# Sidechain by sidechain: a minibinder against a Kushneria CobE/GbiG protein

The target is a CobE/GbiG C-terminal domain-containing protein from Kushneria, and the sequence used here may be just one domain of it. The site is an exposed strand together with the helices and loops on either side.

Target sequence: MEQWMAVPRPAHRHMPSHVRMSSDPCGHDTSNIPIALGVGCRRDCPPEVLMQLVTDMLTRTGLHPDQITLVATLVGRQHEVAMTSLAKAWGCPLMAFPAEALRESEPAMSQTSDTTRRLHGVPGVAEAAALAAIRAHCDAPARLLVARQQCDRATCALAVPNATTNISRHPLFRRFS

Starting minibinder, 64 residues: QRDFLFLFGEPGDWGEMSPEEKAAMRRQMRQMVRENQPEMLAQRREYRRRRARERGEPPDDAAA

Predicted starting complex, target first:
Amino acid sequence: MEQWMAVPRPAHRHMPSHVRMSSDPCGHDTSNIPIALGVGCRRDCPPEVLMQLVTDMLTRTGLHPDQITLVATLVGRQHEVAMTSLAKAWGCPLMAFPAEALRESEPAMSQTSDTTRRLHGVPGVAEAAALAAIRAHCDAPARLLVARQQCDRATCALAVPNATTNISRHPLFRRFS
Amino acid sequence: QRDFLFLFGEPGDWGEMSPEEKAAMRRQMRQMVRENQPEMLAQRREYRRRRARERGEPPDDAAA
């Protein structure tokens, strides 16, 4: 049995119209700098394939898995075992965005795929989902931290709030188990 | 063990939502993430302990 913490449909006719964003919740000294991991995968992608791709990206860029705040993908992929296994392993929320929300990421993307646009109606999954997750989490513009990485069956990318100026990194390769 | 899955609307609904409705949905998501962050971090710590045991590594002191 599983419990989902789905974001409910807006209260519909009851969504508070007077609620205001009175502060910038991201990039402040009061919280960790959020880093969103965007992921895409083919149907039935083995969990170890996606995990290896992401781990390799983090190692190459001097980032630790504990720095990842959110995992995001396209609606329809959230039930792939690779996706749920990754999110569970890292204790991160898994966010699934409809294609329309992912298309809003296009101005900030580093690359797009005509094939992905034709097959899925989005300019690309990994970069678009990472950017969308930051916009949703921080209510702020997003930028890529790491552009799309890929293997045969999976893709990943990282995004942060656009205003982010410093990310803790280890300039030399360093292993933590 | 809990999965923390957030669905950002159903397919087709996003384009019909006003900017204000989208902002409210994002606020709800942020609040739910914030409220569950301690449990999510605890799950991460437990996963790391289990992986360390499977590799024969000593427990992480920082898990307190």

All structures and outcomes here are computed predictions, without experimental confirmation.

At the start, binder residues F4, F6 and F8 form backbone hydrogen bonds with the target strand at L94 and A96. A long binder helix lies alongside, reaching from the target's E104 and D139 to its D66 and W90. Each mutant makes one or more substitutions in the best binder so far, called the baseline, and is compared with it.

## 1. L5→E

L5, on the binder's strand, rests against the target's W4 and L94. Set against the baseline, the glutamate mutant is predicted to bind less well, so leucine stays.

No reliable pose emerges from which to read new contacts. A charged carboxylate is probably a poor partner for those hydrophobic side chains.

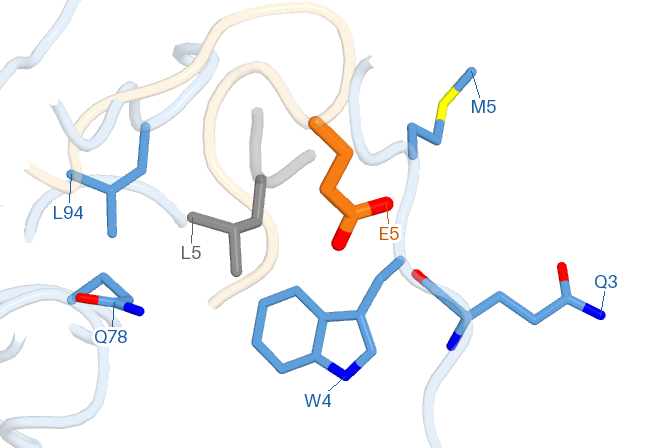
L5→E laid onto the earlier pose, with the old side chain in gray, the new one in orange and target residues, including W4, Q78 and L94, in blue. Only one of the repeated predictions is pictured each time, with dashes for its possible hydrogen bonds; the text follows the consensus of the predictions, so the two can differ.

## 2. F8→Y + E57→M

Binder F8 pairs its backbone with the target's A96 and touches F97 and A136, while loop residue E57 has no lasting target contact. The prediction places this mutant about level with the baseline, and neither substitution is kept.

Y8 makes the same contacts as phenylalanine, and M57 finds no steady partner. Elsewhere, binder M40 gains the target's G91, and binder M29 loses A136 and H137. The added hydroxyl seems tolerated in this setting.

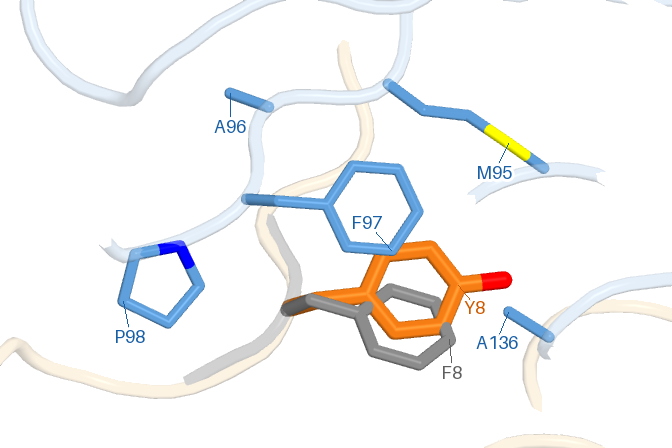
F8→Y beside target residues M95, A96, F97, P98 and A136.

## 3. L41→A

L41 sits in the binder's helix and makes no steady contact with the target. Changing it to alanine greatly increases predicted affinity, and this mutant becomes the baseline.

A41 makes no steady contact either, but the pose shifts. Binder P11 now meets target V75, binder M40 meets G91, and binder R44 hydrogen-bonds to the backbone of P65. The binder's F4 and F6 leave target M5, and F6 also leaves P93. The effect appears indirect: a smaller side chain may let the helix settle differently, though the contacts do not show how.

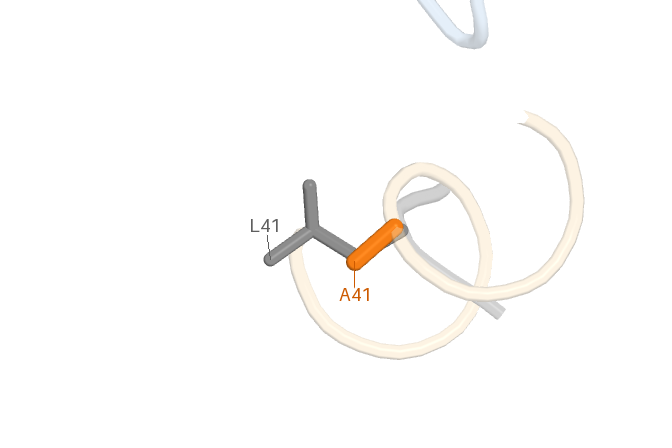
L41→A, with no target residue near enough to be drawn.

## 4. Q1→E

The binder's first residue, Q1, lies against the target's K88. Compared with the baseline, the glutamate mutant has weaker predicted binding and is dropped.

The pose moves, and E1 only grazes K88. One might expect a salt bridge between glutamate and lysine, but none appears. Beyond the looser contact, the loss has no clear explanation.

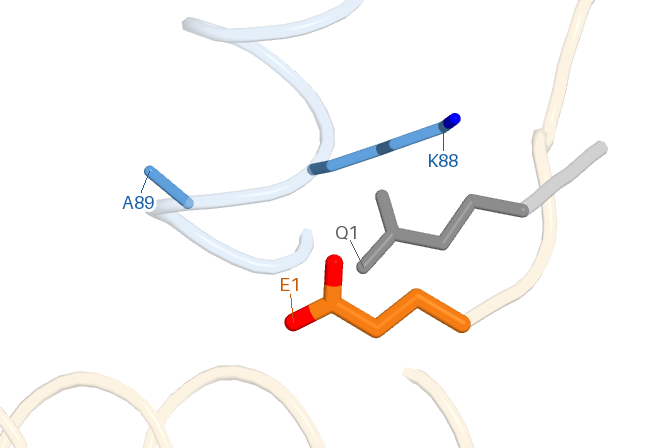
Q1→E near target residues K88 and A89.

## 5. L7→S + Y47→E

On the binder's strand, L7 touches target Q78; on its helix, Y47 covers target A89 and W90. Modelling places the double mutant far below the baseline, which stands.

The binder can no longer be positioned with confidence. Both substitutions trade a sizeable packing surface for a smaller, more polar side chain, and either or both could be responsible.

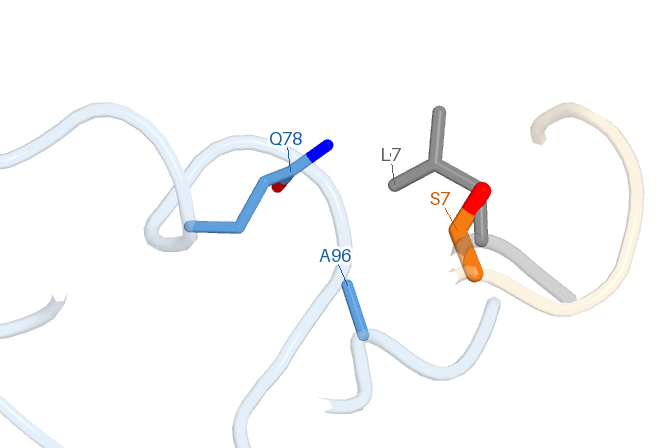
L7→S with target residues Q78 and A96.

## 6. L5→E

This substitution returns on the baseline carrying A41, where binder L5 contacts the target's Q78 and L94. The change sharply decreases predicted affinity and is discarded.

In a shifted pose, E5 hardly reaches either partner, while binder L7 picks up target V75. Together with mutant 1, this suggests that the surface around target L94 prefers a nonpolar neighbour.

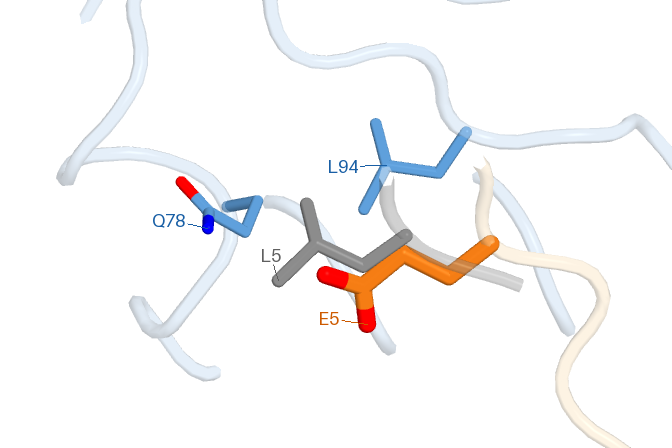
L5→E with target residues Q78 and L94.

## 7. R44→V

From the binder's helix, R44 hydrogen-bonds to the target backbone at P65, I68 and W90, leans on D66 and W90, and forms a salt bridge with D66. Against the baseline, the valine mutant's computed binding is far inferior, so arginine remains.

The resulting pose is uncertain. Valine is short and uncharged, with no side-chain hydrogen-bond donor, so it presumably cannot replace arginine among these oxygen atoms.

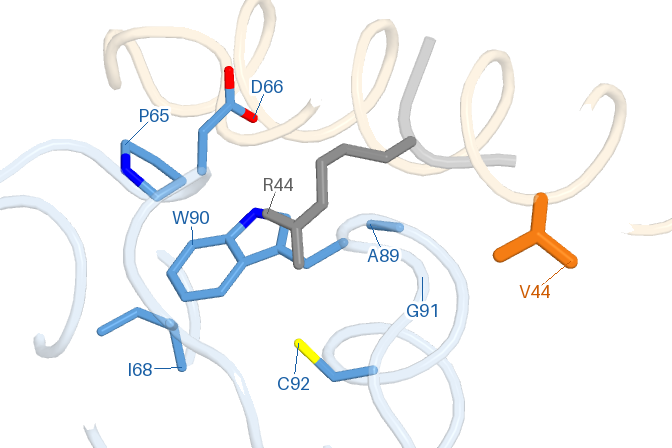
R44→V laid onto the earlier pose, among target residues including P65, D66, I68 and W90.

## 8. G9→N

G9, in the loop just after the binder's strand, only brushes the target's V75 and P98. The prediction puts the asparagine mutant far below the baseline, and glycine is retained.

There is no dependable pose, and such light contacts do not explain the loss. Glycine may allow a turn that other residues make less easily, or there may be no room for a side chain.

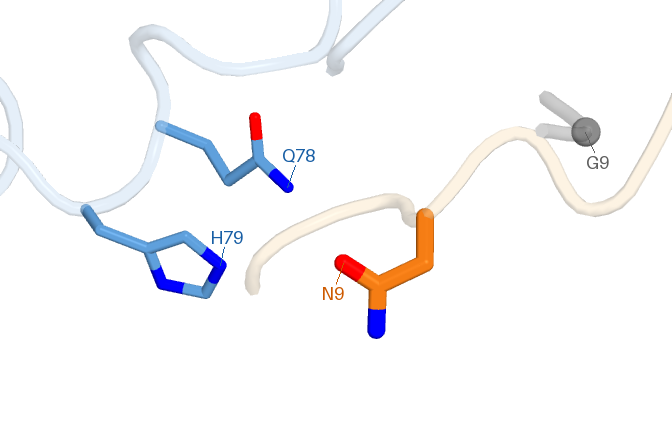
G9→N laid onto the earlier pose, near target residues Q78 and H79.

## 9. R30→Y

Binder helix residue R30 hydrogen-bonds to the backbone of target A136, lies against H137 and forms a salt bridge with D139. Switching to tyrosine greatly lowers expected affinity, leaving the baseline unchanged.

The mutant has no well-defined placement. Tyrosine might still pack against a histidine, but it lacks the positive charge that suits target D139, which is a likely part of the cost.

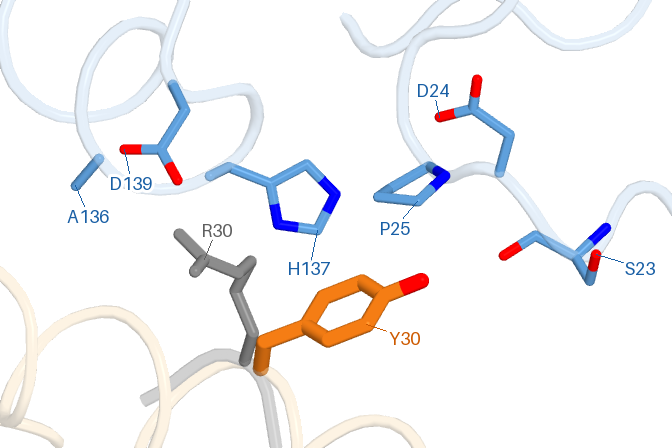
R30→Y laid onto the earlier pose, with target residues including A136, H137 and D139.

## 10. F6→V

F6, in the binder's strand, makes backbone hydrogen bonds with the target's L94 and A96. Set beside the baseline, the valine mutant is predicted to bind far more weakly and is not kept.

Its pose is unreliable. Valine suits strands and offers the same backbone groups, so those bonds do not explain the result. Perhaps the phenyl ring supports the binder's own fold.

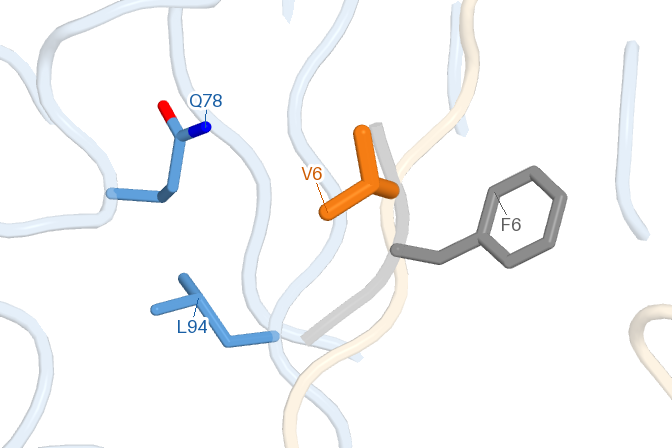
F6→V near target residues Q78 and L94.

## 11. M29→F

M29 extends from the binder's helix to the target's M95, A136 and H137. Modelling ranks the phenylalanine mutant above the baseline, and it takes over.

As the pose adjusts, F29 keeps target M95 and H137, leaves A136, and adds L70 and P93. A rigid aromatic ring probably fills this largely hydrophobic patch better than flexible methionine. The gain comes even though binder R44 loses its hydrogen bond to target P65 and its salt bridge with D66.

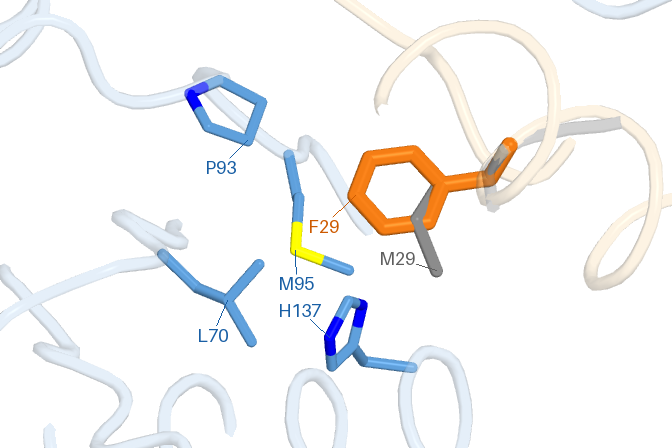
M29→F, with the old binder laid onto the new pose, among target residues L70, P93, M95 and H137.

## 12. D3→V + P11→S

Both positions lie in binder loops: D3 touches target K88 and forms a salt bridge with it, and P11 rests on target V75. Together the substitutions increase predicted affinity, and both enter the baseline.

In the new pose, V3 nestles against the target's T84, K88 and L94, while S11 only skims P98 and E100. Binder G12 replaces G15 in hydrogen-bonding to target E100, and binder Q43 and R44 gain hydrogen bonds to the target backbone at K88 and P65, respectively. Valine's packing may outweigh the lost salt bridge, or serine may relax the loop; this mutant cannot separate the two.

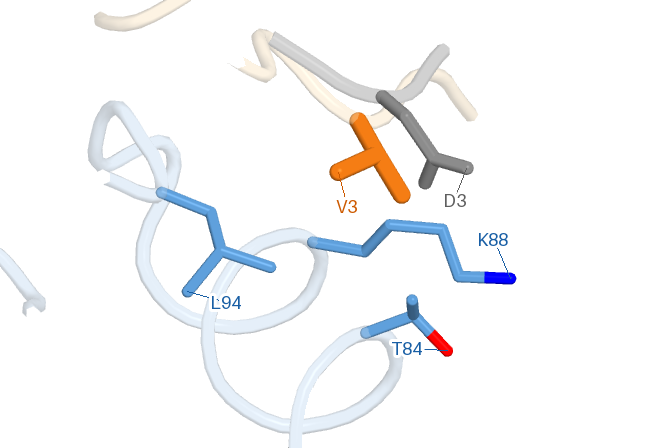
D3→V with target residues T84, K88 and L94.

## 13. F4→S + F29→V

Binder F4, just before the strand, pairs its backbone with target L94, and binder F29 sits among target L70, P93, M95 and H137. The computed result falls far below the baseline, so both phenylalanines stay.

No trustworthy pose is available. Valine is probably too short to span the patch that F29 covers, but serine at position 4 could also unsettle the strand pairing.

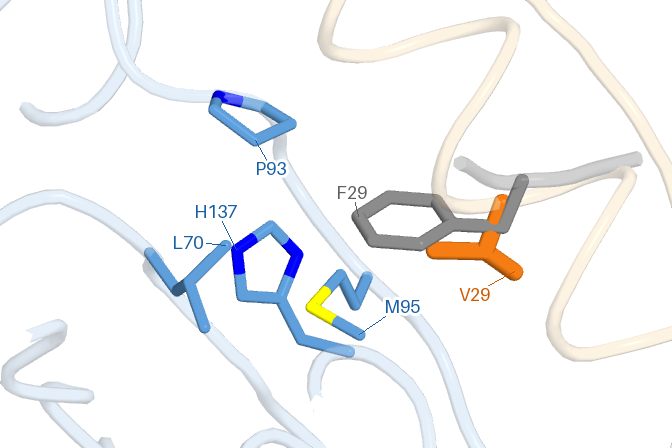
F29→V laid onto the earlier pose, with target residues L70, P93, M95 and H137.

## 14. R30→P + R48→H

These binder helix arginines each form a salt bridge, R30 with target D139 and R48 with target D66. R30 also engages target A136 and H137. Replacing both strongly reduces modelled affinity, and the baseline holds.

The binder's placement becomes uncertain. Neither proline nor the mostly neutral histidine is likely to sustain a salt bridge, and proline may also kink the helix. The cost of R48→H alone is unknown.

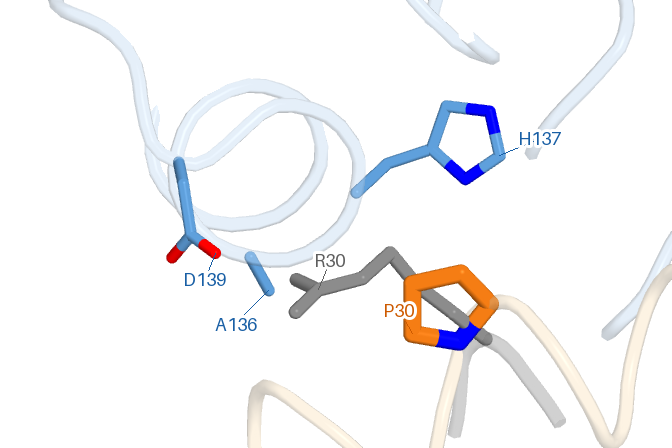
R30→P laid onto the earlier pose, beside target residues A136, H137 and D139.

## 15. F29→Y + Y47→I

Binder F29 contacts the target's L70, P93, M95 and H137, and binder Y47 lies over A89 and W90. Compared with the baseline, this mutant's predicted binding is inferior, and it is set aside.

The pose shifts. Y29 hydrogen-bonds to target H137 and touches V7, M95 and A136, but loses L70 and P93; I47 keeps only target W90. Binder R2 and F4 gain contacts, while binder V3 loses target T84 and L94, and binder R26 loses its salt bridge with D139. The hydroxyl may steer the ring away from the hydrophobic patch, though reduced packing at position 47 could matter too.

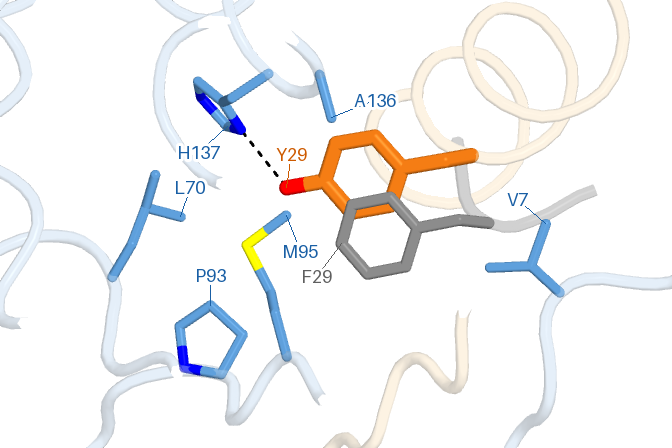
F29→Y among target residues V7, L70, P93, M95, A136 and H137.

## 16. F8→Y + F29→M

Binder F8 pairs with the backbone of target A96 and touches M95, F97 and A136, while binder F29 occupies the patch around target L70 and M95. The prediction places this mutant far below the baseline, and neither substitution is adopted.

Y8 preserves its predecessor's contacts, but in the altered pose M29 has no steady partner. Binder R30 loses its salt bridge with target D139, and binder R44 its bond to P65. New contacts join binder F6 to target P93 and binder R34 to target D24. Mutants 2 and 11 point to the lost ring at position 29 as the likelier cause, although tyrosine may contribute here.

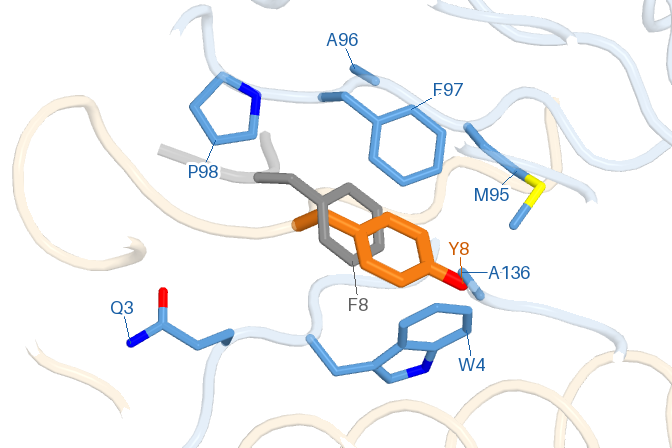
F8→Y with target residues including M95, A96, F97 and A136.

## The final design

The best design is mutant 12, which carries D3→V + P11→S + M29→F + L41→A and is predicted to bind far better than the start.

Final sequence: QRVFLFLFGESGDWGEMSPEEKAAMRRQFRQMVRENQPEMAAQRREYRRRRARERGEPPDDAAA

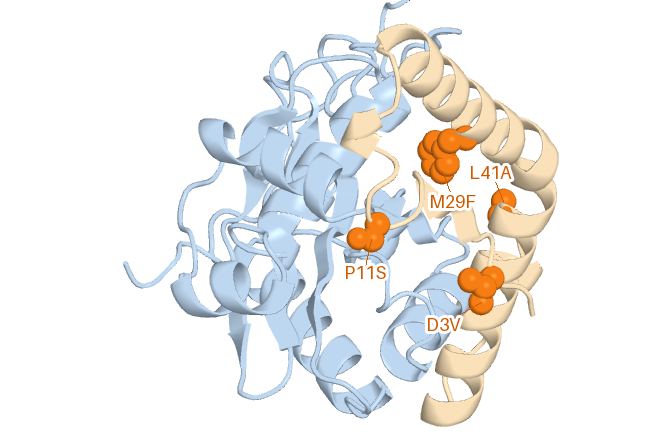
The final complex, with the target in pale blue, the binder in pale orange and side chains that differ from the start as orange spheres.

## What this target wants from a binder

The predictions favor a binder whose positions 4, 6 and 8 pair with the target backbone at L94 and A96. Along that stretch they prefer a hydrophobic leucine at 5, phenylalanine at 6 and glycine at 9, and an aromatic ring at 8 covers target F97 and A136.

On the binder's helix, they favor phenylalanine at 29 for the target's L70, P93 and M95 patch, and arginines at 30 and 44, which reach both backbone oxygens and the target's acidic D139 and D66. Alanine is preferred to leucine at 41, despite making no steady contact. Valine at 3 and serine at 11 are supported only as a pair, and the case for keeping binder F4, L7, Y47 and R48 also rests on double mutants.

The predictions argue against glutamate at binder positions 1 and 5, against giving up R30 or R44, and probably against a smaller or more polar residue at 29. They also urge caution with binder F6 and G9, which matter more than their side-chain contacts suggest.